User: The target is an ester cyclase from Chloroflexota, possibly just one domain, and the binder is a nanobody.

Target: MRRGDFNKKNVDALGDFLAEDIVDHNPPPNVEPGIAGIKVMFREFFAAFPDMSVQVDDLIAEGDKVVMRVTTTGTHQGDFMGIAATGKKVSFGEIHILRIADGKMAEHWGVEDQMGMMQQLGVIPS

Starting nanobody: QVQLVESGGGLVQAGGSLRLSCTASGYFNYFFRLAWYRQAPGKERELVAAIGFNGTTNYADSVKGRFTISRDNTKNTVSLQMDSLKPEDTAVYYCNARLPGWPGFAPYDFWGQGTQVTVSS

Predicted structure:
């Protein structure tokens, strides 16, 4: 059930897990608010890294919030943030904070090790 | 973090009833899906019943009409009322709780340690 089914065919099913009025506090640039923007971001990321894999390293919960610390790996095989495919493998950390209401994500805060990723892609010096 | 603790298993005669209960610790309100699975010796683990946060239920055909799943979100508890028990219902019963993941992450499953149900003929 994990990545194969969810990643490939379930972009349209994100409404089952995202509140209709979800607020993303750290959106990528130039995306619509809400579910529509999140779907665009998800499609673009999977197009660029079709073998993407996420390992949950910690899960911490308190009150209405869940914190996930993850390591994301993938091979850069499509355009990403204006960077043409490099064929390079990446491994980078992310931290996501989710406010959950009624079994759905209502708010998101997220950070990614973008500098580490860009260094691994060879687009900035190590 | 999240622990699931099952209770209510045991030995019962065919035709009898048992009520299983599972309580989650750690945090409350956020399992969009709670379920019971079972595994008999030599068989694969199978879904018995599931219940969504909104109360929507799903049952295996072999238990429909005999088993009832319910959830109490104020107590973070899922229960399985098992009536008209048959020897074929003998298995270890496992509580499952499913938490949504961020897009690109699979939903995260938590499992209990299981509770034995034995139905004598």
């Amino acid at each position: 059930m994990r990545r194969g089914d969810f990643n490939k065919k379930n972009v349209d099913a994100l409404g089952d897990f995202l509140a209709e009025d979800i607020v993303d506090h750290n959106p990528p640039p130039n995306v619509e608010p809400g579910i529509a923007g999140i779907k665009v971001m998800f499609r673009e990321f999977f197009a660029a890294f079709p073998d993407m894999s996420v390992q949950v390293d910690d899960l911490i919960a308190e009150g209405d919030k869940v914190v996930m610390r993850v390591t994301t790996t993938g091979t850069h095989q499509g355009d990403f943030m204006g960077i043409a495919a490099t064929g390079k493998k990446v491994s980078f950390g992310e931290i996501h904070i989710l406010r959950i209401a009624d079994g759905k994500m209502a708010e998101h805060w997220g950070v990614e090790d973008q500098m580490g990723m860009m260094q691994q892609l060879g687009v900035i010096p190590s | 973090q999240v622990q699931l603790v099952e209770s209510g298993g045991g030995l019962v005669q065919a035709g009898g009833s048992l009520r299983l209960s599972c309580t989650a610790s750690g945090y409350f309100n956020y399992f969009f899906r709670l379920a019971w699975y079972r595994q008999a010796p030599g068989k694969e683990r199978e879904l018995v019943a599931a219940i969504g946060f909104n109360g929507t239920t799903n049952y295996a055909d072999s238990v429909k009409g005999r088993f009832t799943i319910s959830r109490d979100n104020t107590k973070n508890t899922v229960s399985l009322q098992m009536d008209s028990l048959k020897p074929e219902d003998t298995a270890v019963y496992y509580c499952n709780a499913r938490l949504p993941g961020w897009p690109g992450f699979a939903p995260y499953d938590f499992w209990g340690q299981g509770t034995q149900v034995t139905v004598s003929s």

Where does it sit?

Advisor: Its CDR3 loop lies against a largely hydrophobic surface including target L14, F17, F42 and L59, with CDR1 and CDR2 alongside. Numbering is sequential along each chain. All structures and binding effects here are computed, not measured.

User: The first step substitutes F53Y+G101I+A106G in the binder. F53 rests on target D102, while G101 and A106 graze target M105 and R3. Does the variant hold on as well as before?

Advisor: No, it is predicted to hold less well, so the start remains the parent, the best design so far. No reliable pose emerges to explain why.

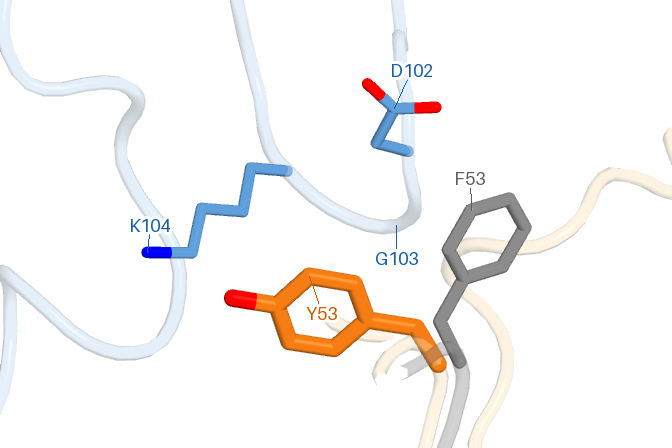
F53Y overlaid on the parent's pose near target D102 and K104, with the old side chain gray, the new orange and target residues blue. The close-ups each come from a single predicted structure, whose polar contacts are dashed; the description keeps to bonds found in a majority of the models.

User: Binder F32 packs against target F17 and G103, and G104 skims target F6, F42 and F46. Does F32T+G104N improve affinity?

Advisor: No, predicted affinity drops. The placement is uncertain, though both substitutions put polar groups beside aromatic rings, which may be unfavorable.

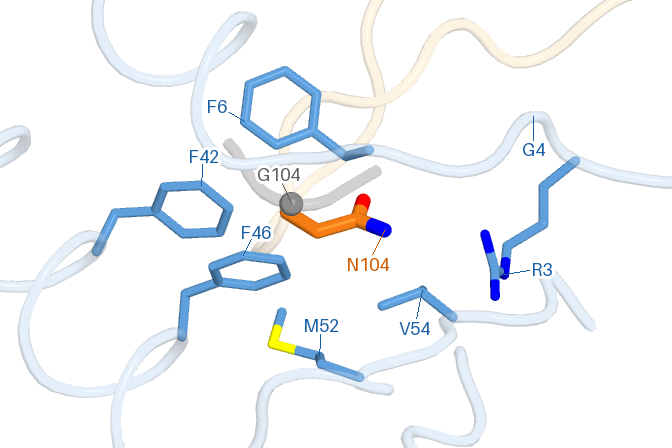
G104N near target F6, F42 and F46.

User: Binder P103 contacts target L14, L18, I38, F42 and M105. What happens with F53Y+G101I+P103G+G104P?

Advisor: Binding probably improves, making this the parent. Y53 hydrogen-bonds to target D102, and I101 reaches target M68. Binder G103 makes little contact, but P104 meets target F6, N10, V11 and F42, with a backbone hydrogen bond to N10. Binder W102 gains a hydrogen bond to target H108. Moving the proline may reshape the loop usefully, although no substitution is isolated.

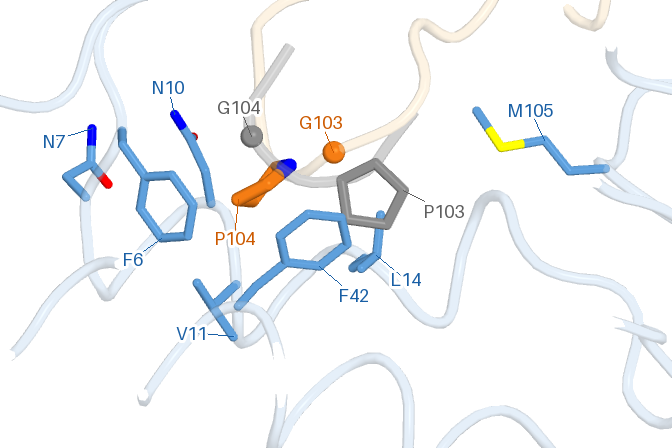
G104P and P103G near target F6, N10, L14 and F42.

User: Binder A106 now just brushes target R2. Is complex formation favored or disfavored by A106G alone?

Advisor: Disfavored, in the prediction. The pose shifts, G106 grazes target K8, and P104 stops packing against target N10. Glycine may loosen this version of the loop.

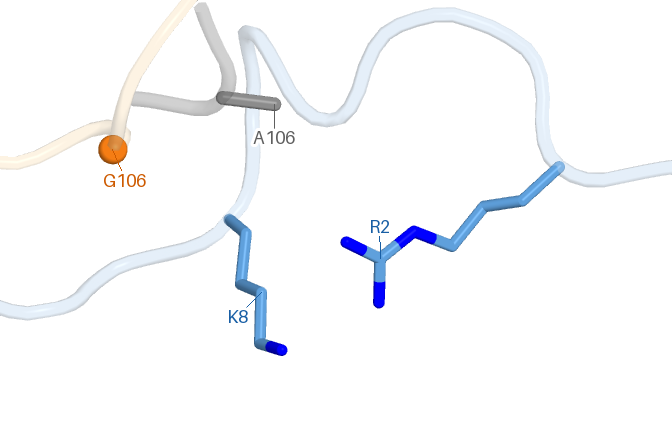
A106G near target R2 and K8.

User: Binder Y30 touches target A61, D64, V66 and I100 and hydrogen-bonds to the target's G63 backbone. Y108 touches target R2, V56 and L59. Would Y30L+Y108F outcompete the parent?

Advisor: No, it is expected to lose. L30 gives up the hydrogen bond and target A61, while F108 loses target L59. Either loss could matter.

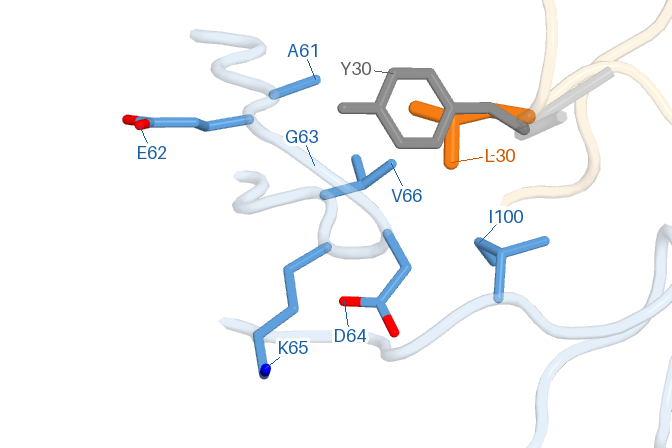
Y30L near target G63, D64, V66 and I100.

User: Next is Y53H+P100E+P104H+P107T. Besides the Y53 and P104 contacts, binder P100 lies against target F17 and M105, and P107's backbone hydrogen-bonds to target R2. Does it hold on as well?

Advisor: No, the modelled hold is far weaker, with no dependable pose. Replacing these prolines may unsettle CDR3, and glutamate seems ill suited to hydrophobic neighbors.

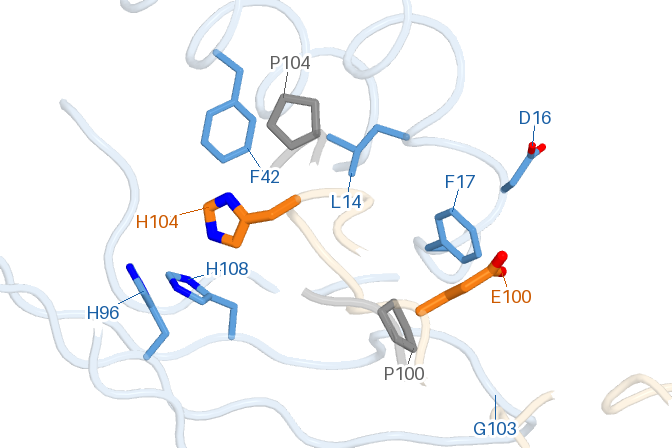
P104H and P100E overlaid on the parent's pose near target F17, F42 and H96.

User: Binder D109 forms a salt bridge with target R2. Does D109E improve affinity?

Advisor: No, computed affinity falls. The pose shifts, E109 lies against target F17, and binder Y30 loses target A61 and V66. The charge is unchanged, but the longer side chain no longer makes the bridge, which may contribute.

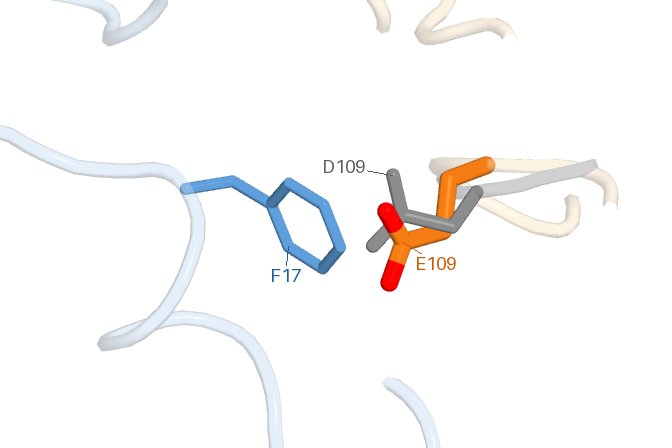
D109E near target F17, with the old binder overlaid on the new pose.

User: What happens with F32N+D109E, replacing both that salt-bridging aspartate and the ring against target F17 and G103?

Advisor: Binding probably improves, and both substitutions carry forward. N32 only grazes target G103, E109 has no lasting contact, and binder I101 gains target V54. Since D109E alone fares worse, F32N appears responsible. Removing the bulky ring may let neighboring residues settle, though the contacts hardly explain the gain.

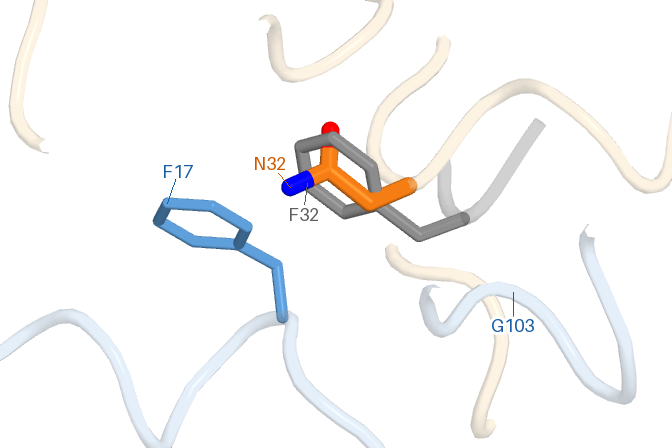
F32N near target F17 and G103.

User: Binder Y30 still hydrogen-bonds to target G63 and packs around it, while A106 has no steady partner. Is complex formation favored by Y30L+A106G?

Advisor: It is predicted to be strongly disfavored, and no convincing pose forms. Losing the tyrosine's contacts while loosening CDR3 could be responsible.

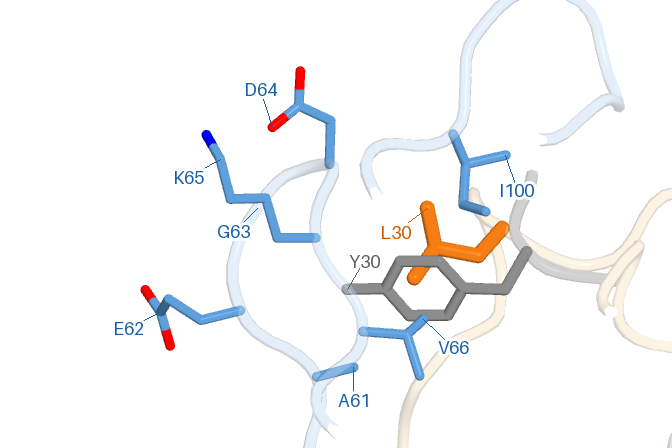
Y30L near target A61, G63 and D64.

User: Binder P107 merely skims target M1. Would Y30L+A106G+P107A outcompete the parent?

Advisor: Yes, the predictions suggest so, and it becomes the parent. In a shifted pose, A107 packs against target F17, G106 brushes target L14, F17 and M105, and L30 keeps only target I100. Binder Y27 gains a hydrogen bond to the target's L59 backbone. Only P107A separates this from the previous step, so releasing proline's backbone constraint plausibly lets this combination fit.

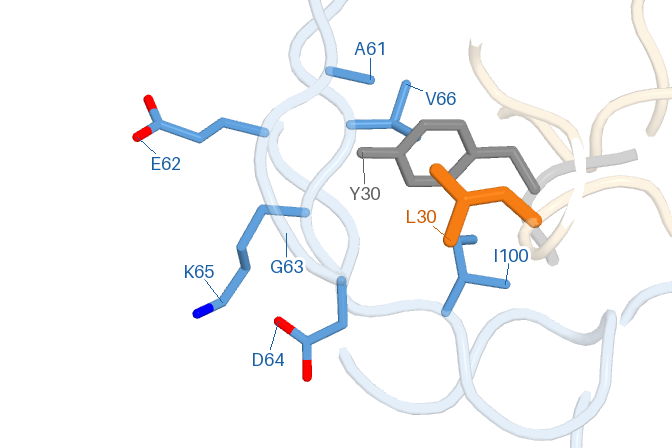
Y30L near target D64, V66 and I100.

User: Binder F31 grazes target G103, while N32 hydrogen-bonds to that residue's backbone and touches target F17. P100 contacts target F17, I100 and M105, and P104 contacts target F6, F42 and M52. Does F31N+N32Y+P100I+P104N hold on as well?

Advisor: No, it is predicted to hold much less well and lacks a trustworthy pose. Restored bulk at binder position 32 and the lost prolines are possible causes.

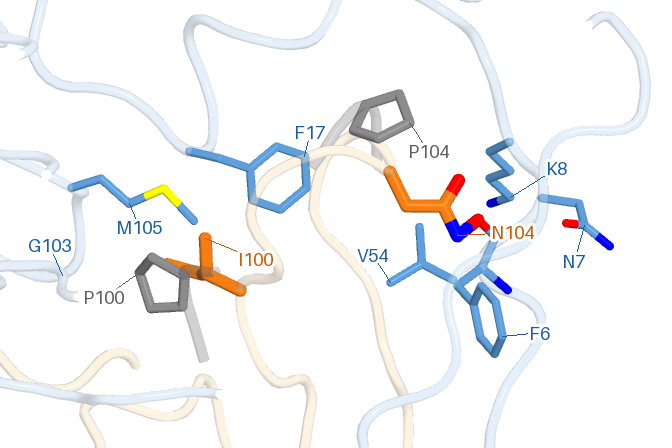
P104N and P100I near target F6, F17 and M105.

User: Binder G106 lightly touches target L14, F17 and M105. Does G106I improve affinity?

Advisor: No, predicted affinity drops sharply, even though I106 packs against target K8 and F17. The rearranged loop may need glycine's small size or backbone freedom, so extra contact need not help.

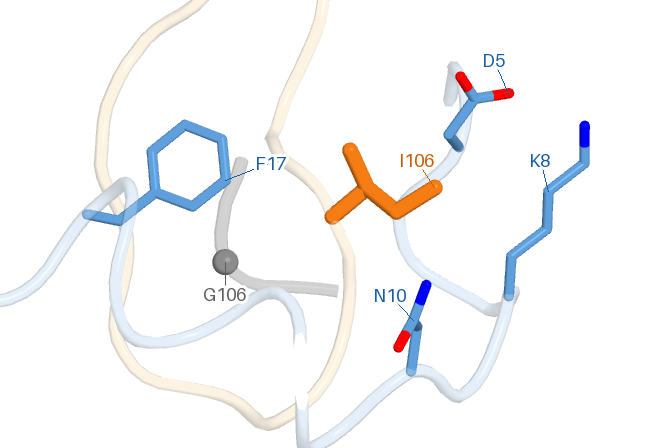
G106I near target K8 and F17, with the old binder overlaid on the new pose.

User: What happens with N32S+G103S+G106S+E109D? N32 and G106 sit as before, binder G103 skims target L14 and F42, and E109 skims target M1.

Advisor: Binding probably deteriorates greatly. S32 lacks the hydrogen bond to target G103, and D109 makes no salt bridge. S103 adds little contact, S106 meets target F17, and binder P100 loses target I100. The missing hydrogen bond or the replaced glycines may be to blame.

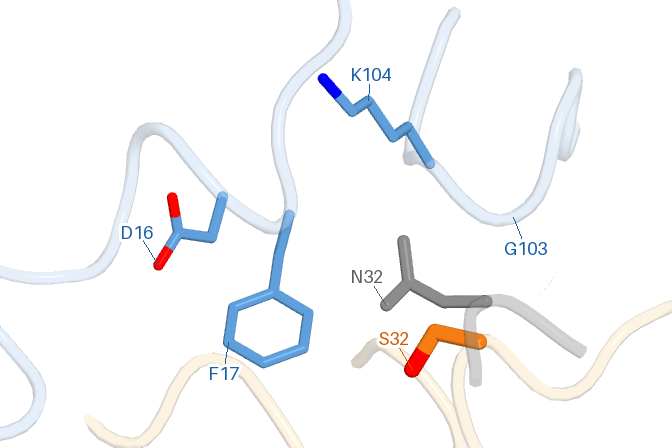
N32S near target D16, F17 and G103.

User: Binder R98 lies against target F17. Is complex formation favored by R98L?

Advisor: Favored, by prediction, giving a new parent. L98 keeps that contact, and binder N32 gains a hydrogen bond to the target's D16 backbone. Leucine probably suits the ring by covering it without bringing a charge into the interface.

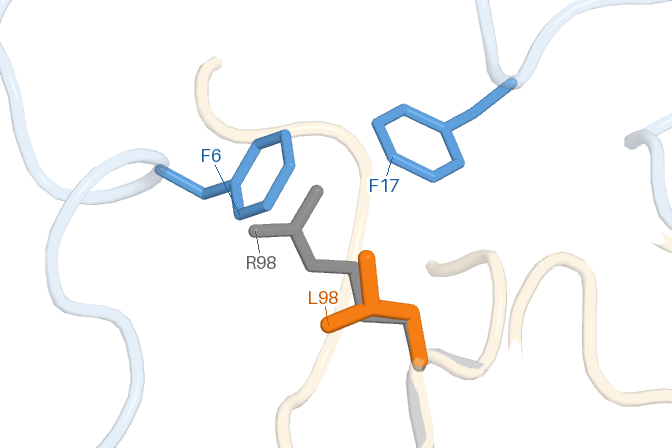
R98L near target F6 and F17.

User: Binder Y53 contacts target D102 and G103, P100 contacts target I100, and I101 contacts target M68. Would Y53M+P100L+I101K outcompete the parent?

Advisor: No, it is expected to lose heavily, with no credible pose. Lysine brings charge to a hydrophobic spot, but the other substitutions could also contribute.

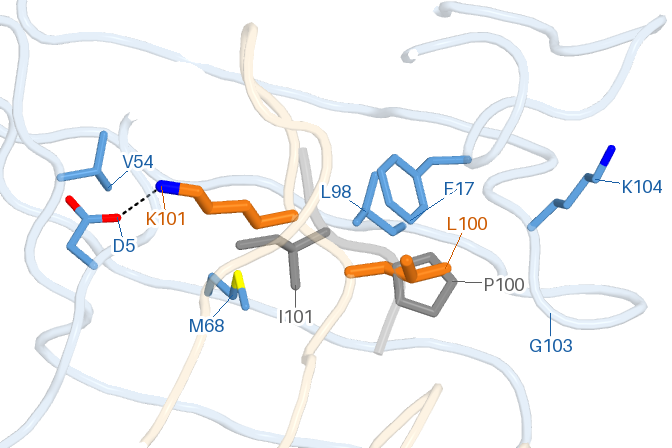
P100L and I101K overlaid on the parent's pose near target F17, M68 and L98.

User: Which design is best overall?

Advisor: The R98L variant, predicted to bind far better than the start, with a confidently modelled interface. It carries Y30L+F32N+F53Y+R98L+G101I+P103G+G104P+A106G+P107A+D109E.

Final nanobody: QVQLVESGGGLVQAGGSLRLSCTASGYFNLFNRLAWYRQAPGKERELVAAIGYNGTTNYADSVKGRFTISRDNTKNTVSLQMDSLKPEDTAVYYCNALLPIWGPFGAYEFWGQGTQVTVSS

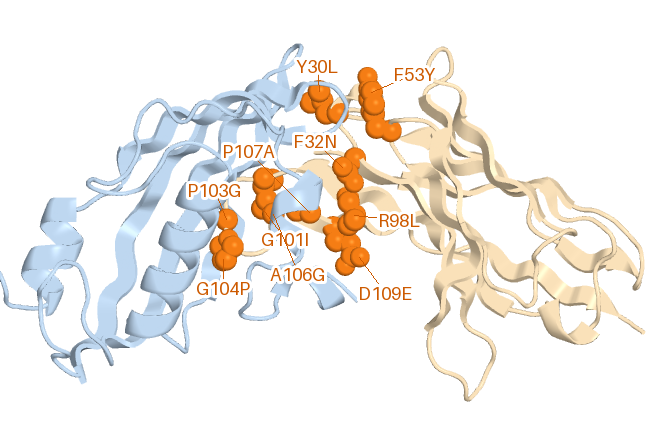
The whole final complex, with the target pale blue, the binder pale orange and side chains differing from the start as orange spheres.

User: What does this target want from a binder?

Advisor: The predictions favor a largely hydrophobic CDR3. Binder W102, never substituted, sits among target I38, M41, F42 and H96 and hydrogen-bonds to target H108. P104 meets target F42, F46 and M52, I101 meets target M68, and L98 and A107 cover target F17. Binder Y27, L99, Y108 and F110 gather around target L59.

Outside CDR3, they favor a small polar asparagine at binder position 32, bonding to the backbone of target D16 and G103, with Y53 beside target D102.

In the final loop, they favor glycine at 106 and disfavor isoleucine there. Replacing binder P100 or P104, or adding charge at 100 or 101, also looks risky, though that evidence comes from combined substitutions. Context matters: Y30L+A106G is favored only alongside P107A, and D109E only alongside F32N.